# Swapping antibody side chains against a DUF952 protein

A phenylalanine on a helix of the target, a DUF952 domain-containing protein from sordariomyceta, is met by loops from both chains of the starting antibody Fv. Hydrophobic neighbors surround it, with charged residues nearby.

Target sequence: MTSSHPPMPPYIYKILPSAPESPMPAALAASDLDRADGFIHTSTASVIPTTSRLFFSAAPALWILKLSTTALARDGARCLWEGPQGCVHVYAADAGLVSLGAANVVDVMRFVRREEEPWEEVFGKEDARAWLVDA

Starting design: VH: QVQLQESGGDLVKPGGSLRLSCAASGFTFSDYAMNWVRQAPGKGLEWLSSITDDRDRTNYADSVKGRFTISRDNAKNSLYLQMNSLRAEDTAVYYCARNDDESPFELHLDYWGQGTLVTVSS VL: QSALTQPPSASGSPGQSVTISCTGTSSDSGYSNVISWYQQHPGKAPKLMIYENNKRPSGVPDRFSGSKSGNTASLTVSGLQAEDEADYFCSSLASFARFVFGGGTKLTVL

That phenylalanine is target F55. Antibody residues are labeled heavy or light and numbered sequentially along each chain, not by an antibody convention. Every structure and binding verdict here comes from calculation, with no experiment behind it.

## Round 1: heavy D54E and light F96Y

Heavy D54E in CDR-H2, together with light F96Y in CDR-L3, is predicted to bind better than the start. The tyrosine keeps the backbone hydrogen bond to target D37 and still lies against target F39, G83 and H89, though no longer E82. Heavy D54 has no stable partner, while the longer glutamate just grazes target S4. These small changes do not show which swap helps, and both carry forward.

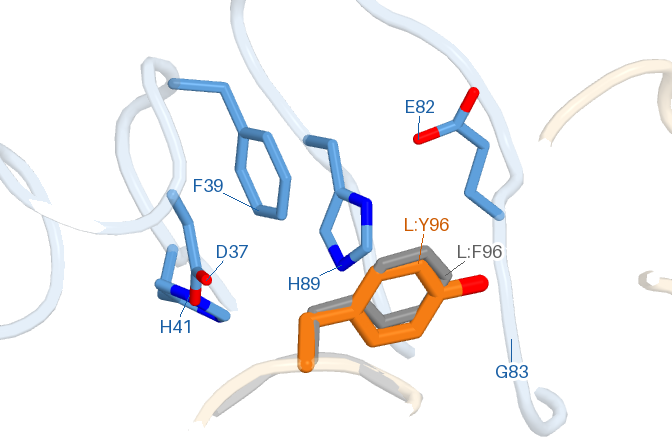
Light F96Y near target D37, F39, G83 and H89, with the old side chain gray, the new one orange and target residues blue. Throughout, dashed lines are the polar contacts of just the one model drawn; some don't hold up in repeat predictions, and the text doesn't count them.

## Round 2: heavy F105W

Heavy F105W in CDR-H3 is strongly disfavored by the calculation relative to the best design so far. The phenylalanine nestles among target T51, L54, F55 and C87, whereas the tryptophan variant cannot be placed reliably. The larger double ring probably exceeds the room available, and phenylalanine stays.

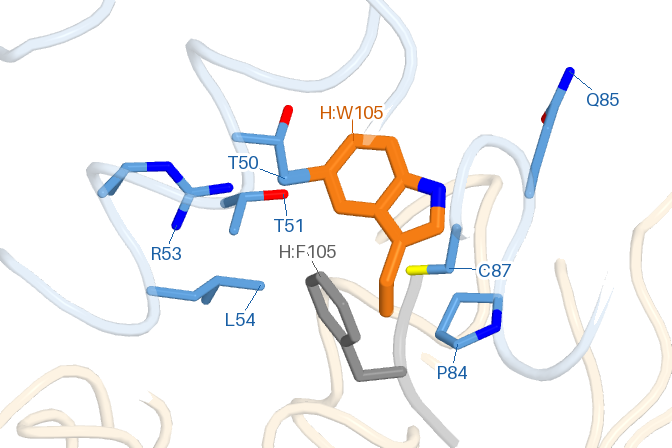
Heavy F105W among target T50, T51, L54, P84 and C87.

## Round 3: heavy R57Y and light Y96F

Pairing heavy R57Y in CDR-H2 with the reversion light Y96F is predicted to be highly damaging. Beforehand, the arginine rests on target F39 and hydrogen-bonds to target Y91, while light Y96 meets target D37, F39, G83 and H89. Afterward, the docking is too uncertain to read. The starting design docks with light F96, so suspicion falls on losing the arginine, but this round cannot separate the swaps. Neither is kept.

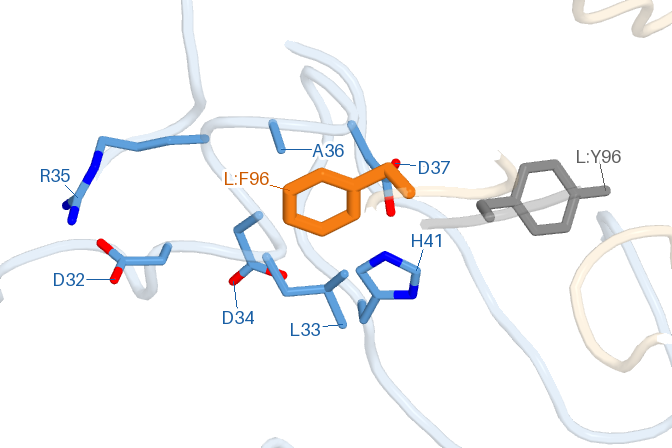
Light Y96F, with the variant overlaid on the earlier design's pose, near target L33, D37 and H41.

## Round 4: light S32E

The calculation favors light S32E in CDR-L1. The serine offers only a main-chain hydrogen bond to the backbone of target F55. Glutamate preserves it, lies along target F55, F56 and S57, and hydrogen-bonds to the S57 side chain and the backbone of S57 and A58. Its length plausibly brings a good acceptor to donors that serine cannot reach. The swap carries forward.

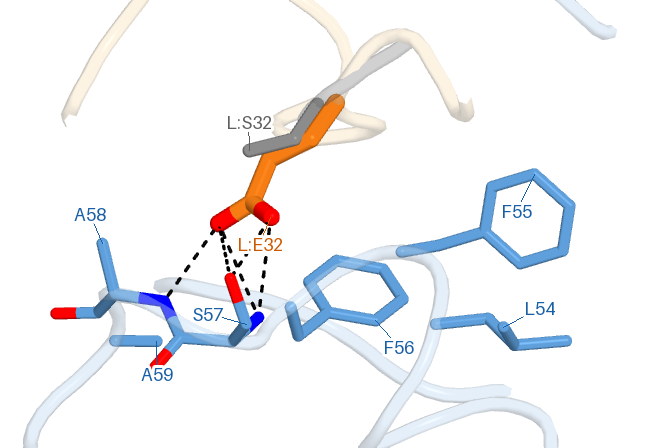
Light S32E beside target F55, F56, S57 and A58.

## Round 5: light Y31N

With light Y31N in CDR-L1, the design is predicted to bind far worse. Tyrosine covers a hydrophobic patch of target L33, F55 and F56, while asparagine only brushes L33 and F55. Elsewhere, heavy R55 loses its hydrogen bond to the backbone of target W81, and heavy P104 leaves target T50. A short, polar amide seems a poor substitute for a broad ring here, so tyrosine remains.

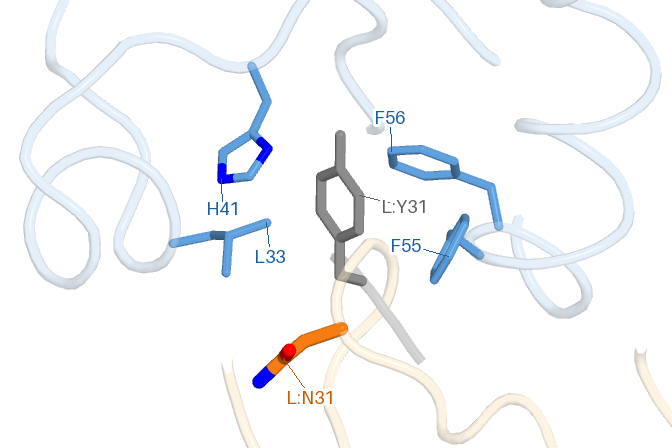
Light Y31N facing target L33, H41, F55 and F56.

## Round 6: light S29Y and V34F

The CDR-L1 swaps light S29Y and V34F are computed to be unfavorable together. Light position 29 trades target L33 for P17 and F56, while light F34 meets the same target L54 and F55 as valine does. The heavy chain also adjusts: among other changes, heavy F105 gains target L33 and heavy L107 loses target F55. The added bulk may disturb the fit of neighboring loops, though neither swap can be blamed alone. Both are dropped.

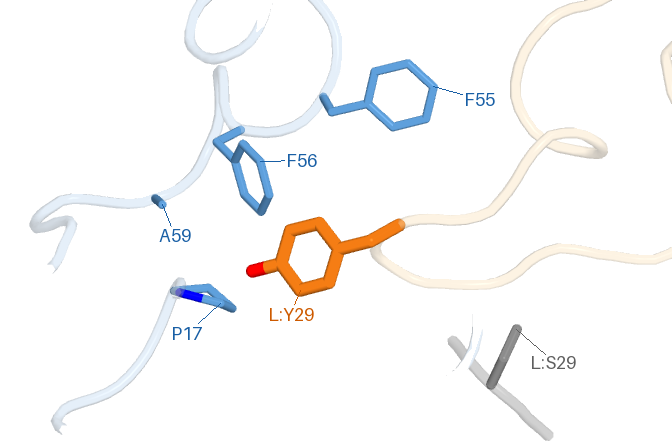
Light S29Y near target P17 and F56, with the old binder overlaid on the new pose.

## Round 7: heavy F105I, light Y31R and light Y96I

The combination of heavy F105I, light Y31R and light Y96I is predicted to bind worse. Heavy I105 keeps target T51 and F55 and adds V47 and T50, and light R31 retains the tyrosine's partners. Light I96, however, gives up the backbone bond to target D37 and the contacts with F39 and H89, merely skimming target H41. That is the clearest local loss, but removing any of these rings could contribute. The aromatic residues stay.

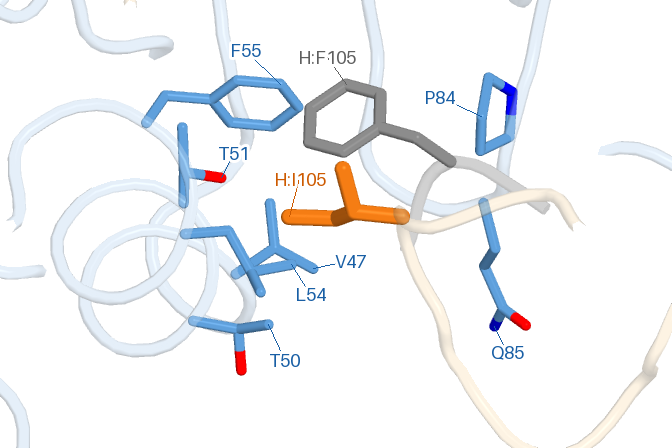
Heavy F105I near target V47, T50, T51 and F55, with the old binder overlaid on the new pose.

## Round 8: heavy R57Y

On its own, heavy R57Y is strongly disfavored by the calculation. In the best design so far, the arginine leans on target F39, hydrogen-bonds to target Y91 and forms a salt bridge with target E82. With tyrosine, no dependable arrangement emerges, so this swap could by itself account for round 3. A flexible, positive side chain apparently suits this acidic edge, and arginine is retained.

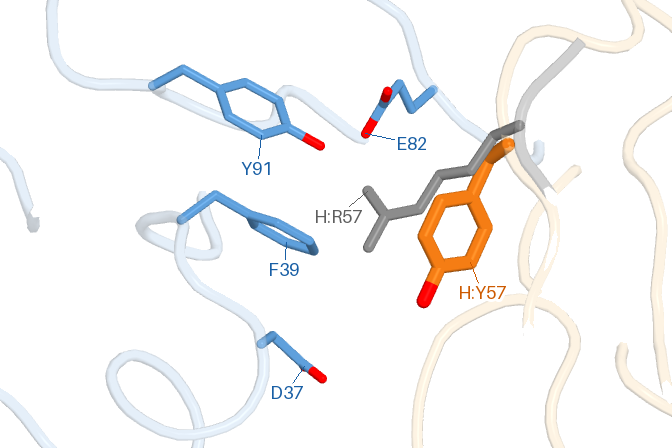
Heavy R57Y, with the variant overlaid on the earlier design's pose, beside target D37, F39, E82 and Y91.

## Round 9: light S29V

Light S29V is predicted to be severely damaging. Serine sits against target L33, but the variant docks differently, with valine against target G83. Together with round 6, this suggests that the loop prefers a small, polar residue here, although the contacts do not reveal why the antibody moves. Serine stays.

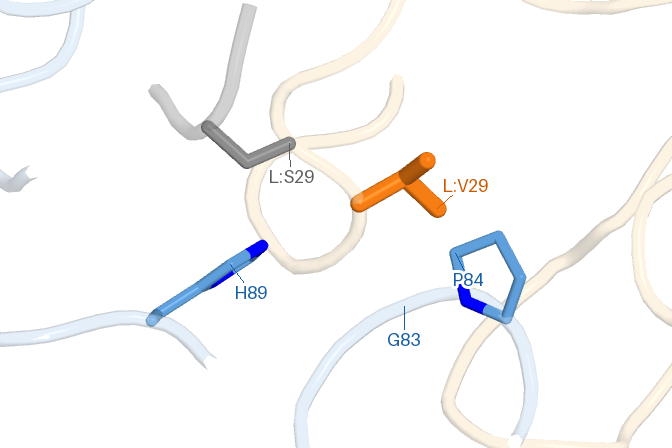
Light S29V near target G83, P84 and H89, with the old binder overlaid on the new pose.

## Round 10: light K55W

In CDR-L2, light K55W is computed to be unfavorable. Lysine lies close to target R53, another positive charge, so replacing it might be expected to help. Yet tryptophan finds no lasting contact, and the bond from heavy R55 to the backbone of target W81 disappears. The contacts explain this result only weakly, and the swap is dropped.

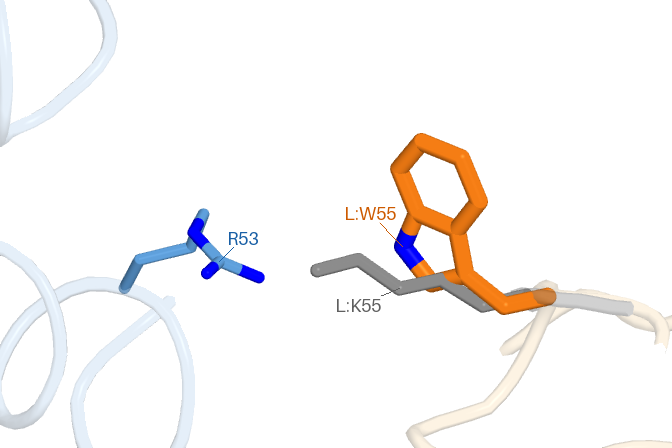
Light K55W with target R53.

## Round 11: light S95G

Light S95G in CDR-L3 is predicted to be advantageous. Serine and glycine both make only glancing contact with target L33 and D37, and the differences appear elsewhere. Heavy F105 gains target T50 and P84, and light Y96 gains target E82. Glycine may give the loop freedom that lets these rings settle. The bond from heavy R55 to target W81 is lost here too, so it appears dispensable. The swap carries forward.

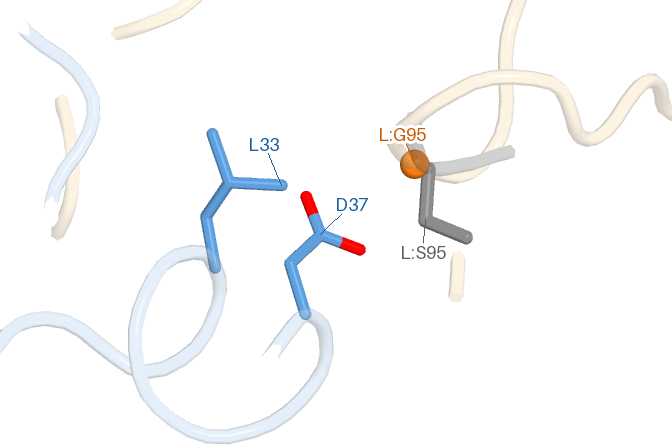
Light S95G beside target L33 and D37.

## Round 12: light N53S

Light N53S in CDR-L2 is predicted to be tolerated, with essentially no change. Neither side chain engages the target consistently, which fits a neutral result. The best design so far keeps its asparagine.

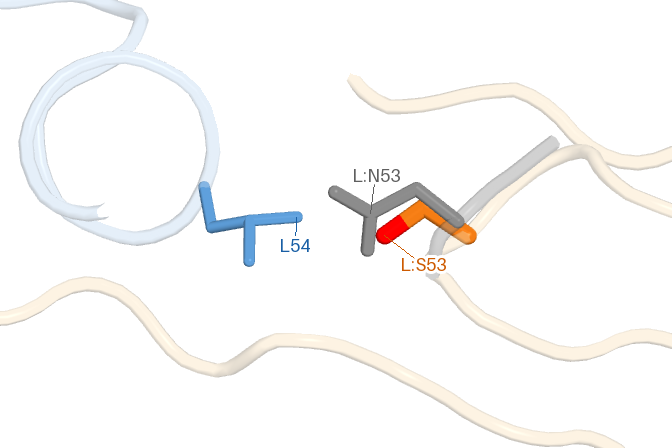
Light N53S with target L54.

## Round 13: light Y31S, E32Q and V34I

Changing CDR-L1 through light Y31S, E32Q and V34I is computed to be very unfavorable. Light S31 loses the hydrophobic patch, light Q32 loses the glutamate's network from target F55 to A58, and light I34 keeps target L54 but not F55. The antibody shifts, and light N33 picks up target L54, F55 and S57 while light D28 comes away from target D32. Losing the tyrosine ring echoes round 5, though all three swaps may contribute. None is kept.

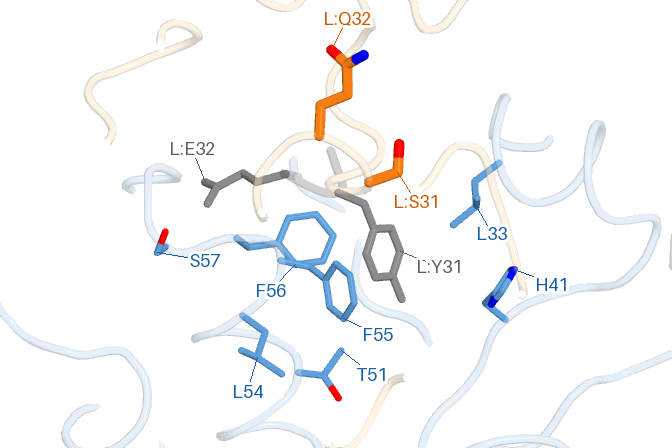
Light E32Q and Y31S near target L33, F55, F56 and S57.

## Round 14: heavy A33N, heavy P104F and light L93A

Heavy A33N, heavy P104F and light L93A are together favored by the calculation. In CDR-H3, proline touches only target T50, whereas phenylalanine spans target V47, T50 and P84. Heavy position 33 in CDR-H1 and light position 93 in CDR-L3 have no persistent target contact before or after. Heavy F105 releases target T50, and light E52 loses its salt bridge with target R53. The new ring is the most visible explanation, but indirect effects of the other swaps cannot be excluded. All three carry forward.

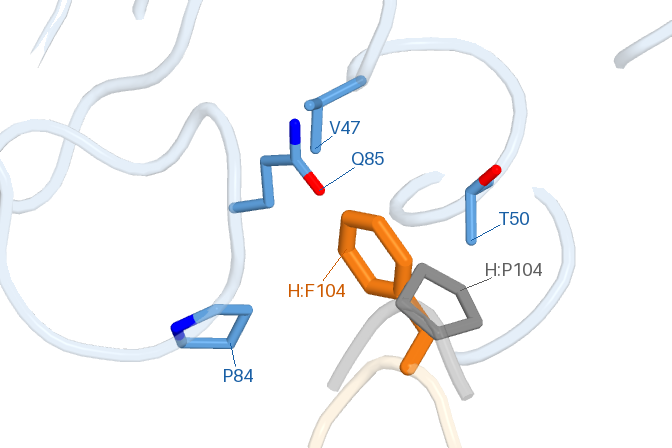
Heavy P104F against target V47, T50, P84 and Q85.

## The resulting design

The best design overall comes from round 14 and is predicted to bind far better than the start, with a confidently modelled interface. It carries heavy A33N, D54E and P104F, and light S32E, L93A, S95G and F96Y.

Final design: VH: QVQLQESGGDLVKPGGSLRLSCAASGFTFSDYNMNWVRQAPGKGLEWLSSITDERDRTNYADSVKGRFTISRDNAKNSLYLQMNSLRAEDTAVYYCARNDDESFFELHLDYWGQGTLVTVSS VL: QSALTQPPSASGSPGQSVTISCTGTSSDSGYENVISWYQQHPGKAPKLMIYENNKRPSGVPDRFSGSKSGNTASLTVSGLQAEDEADYFCSSAAGYARFVFGGGTKLTVL

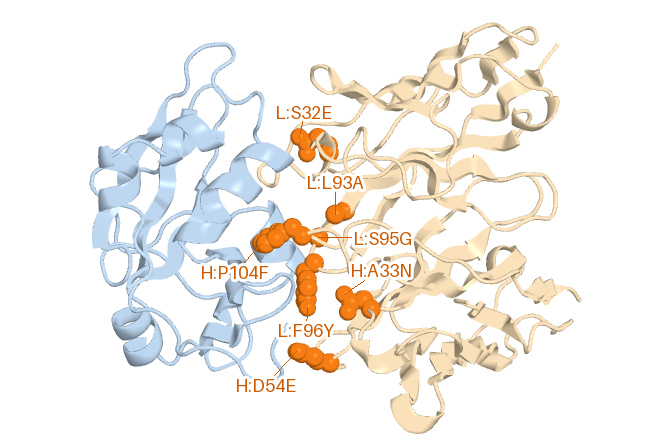
The whole final complex, with the target pale blue, the binder pale orange and side chains that differ from the start as orange spheres.

## What this target wants

The predictions favor hydrophobic cover around target F55 and its neighbors L33 and L54, supplied by heavy F105 and L107 and light Y31 and V34. Heavy F104 extends that cover to target V47, T50 and P84, while light Y96 lies against target F39 and H89, although both arrive only alongside other swaps. At the acidic edge, they favor arginine at heavy 57, which ends up on target F39 and the backbone of D37, while light R98 pairs with that aspartate's charge.

Small residues are preferred at light 29 and 95, serine and glycine respectively. Glutamate is favored at light 32, with the caveat that its contacts do not persist in the final model, where light N33 bonds to the backbone of target F55.

The calculations argue against tryptophan at heavy 105 or light 55, tyrosine at heavy 57, valine at light 29, small polar residues at light 31, and removing several interface rings at once.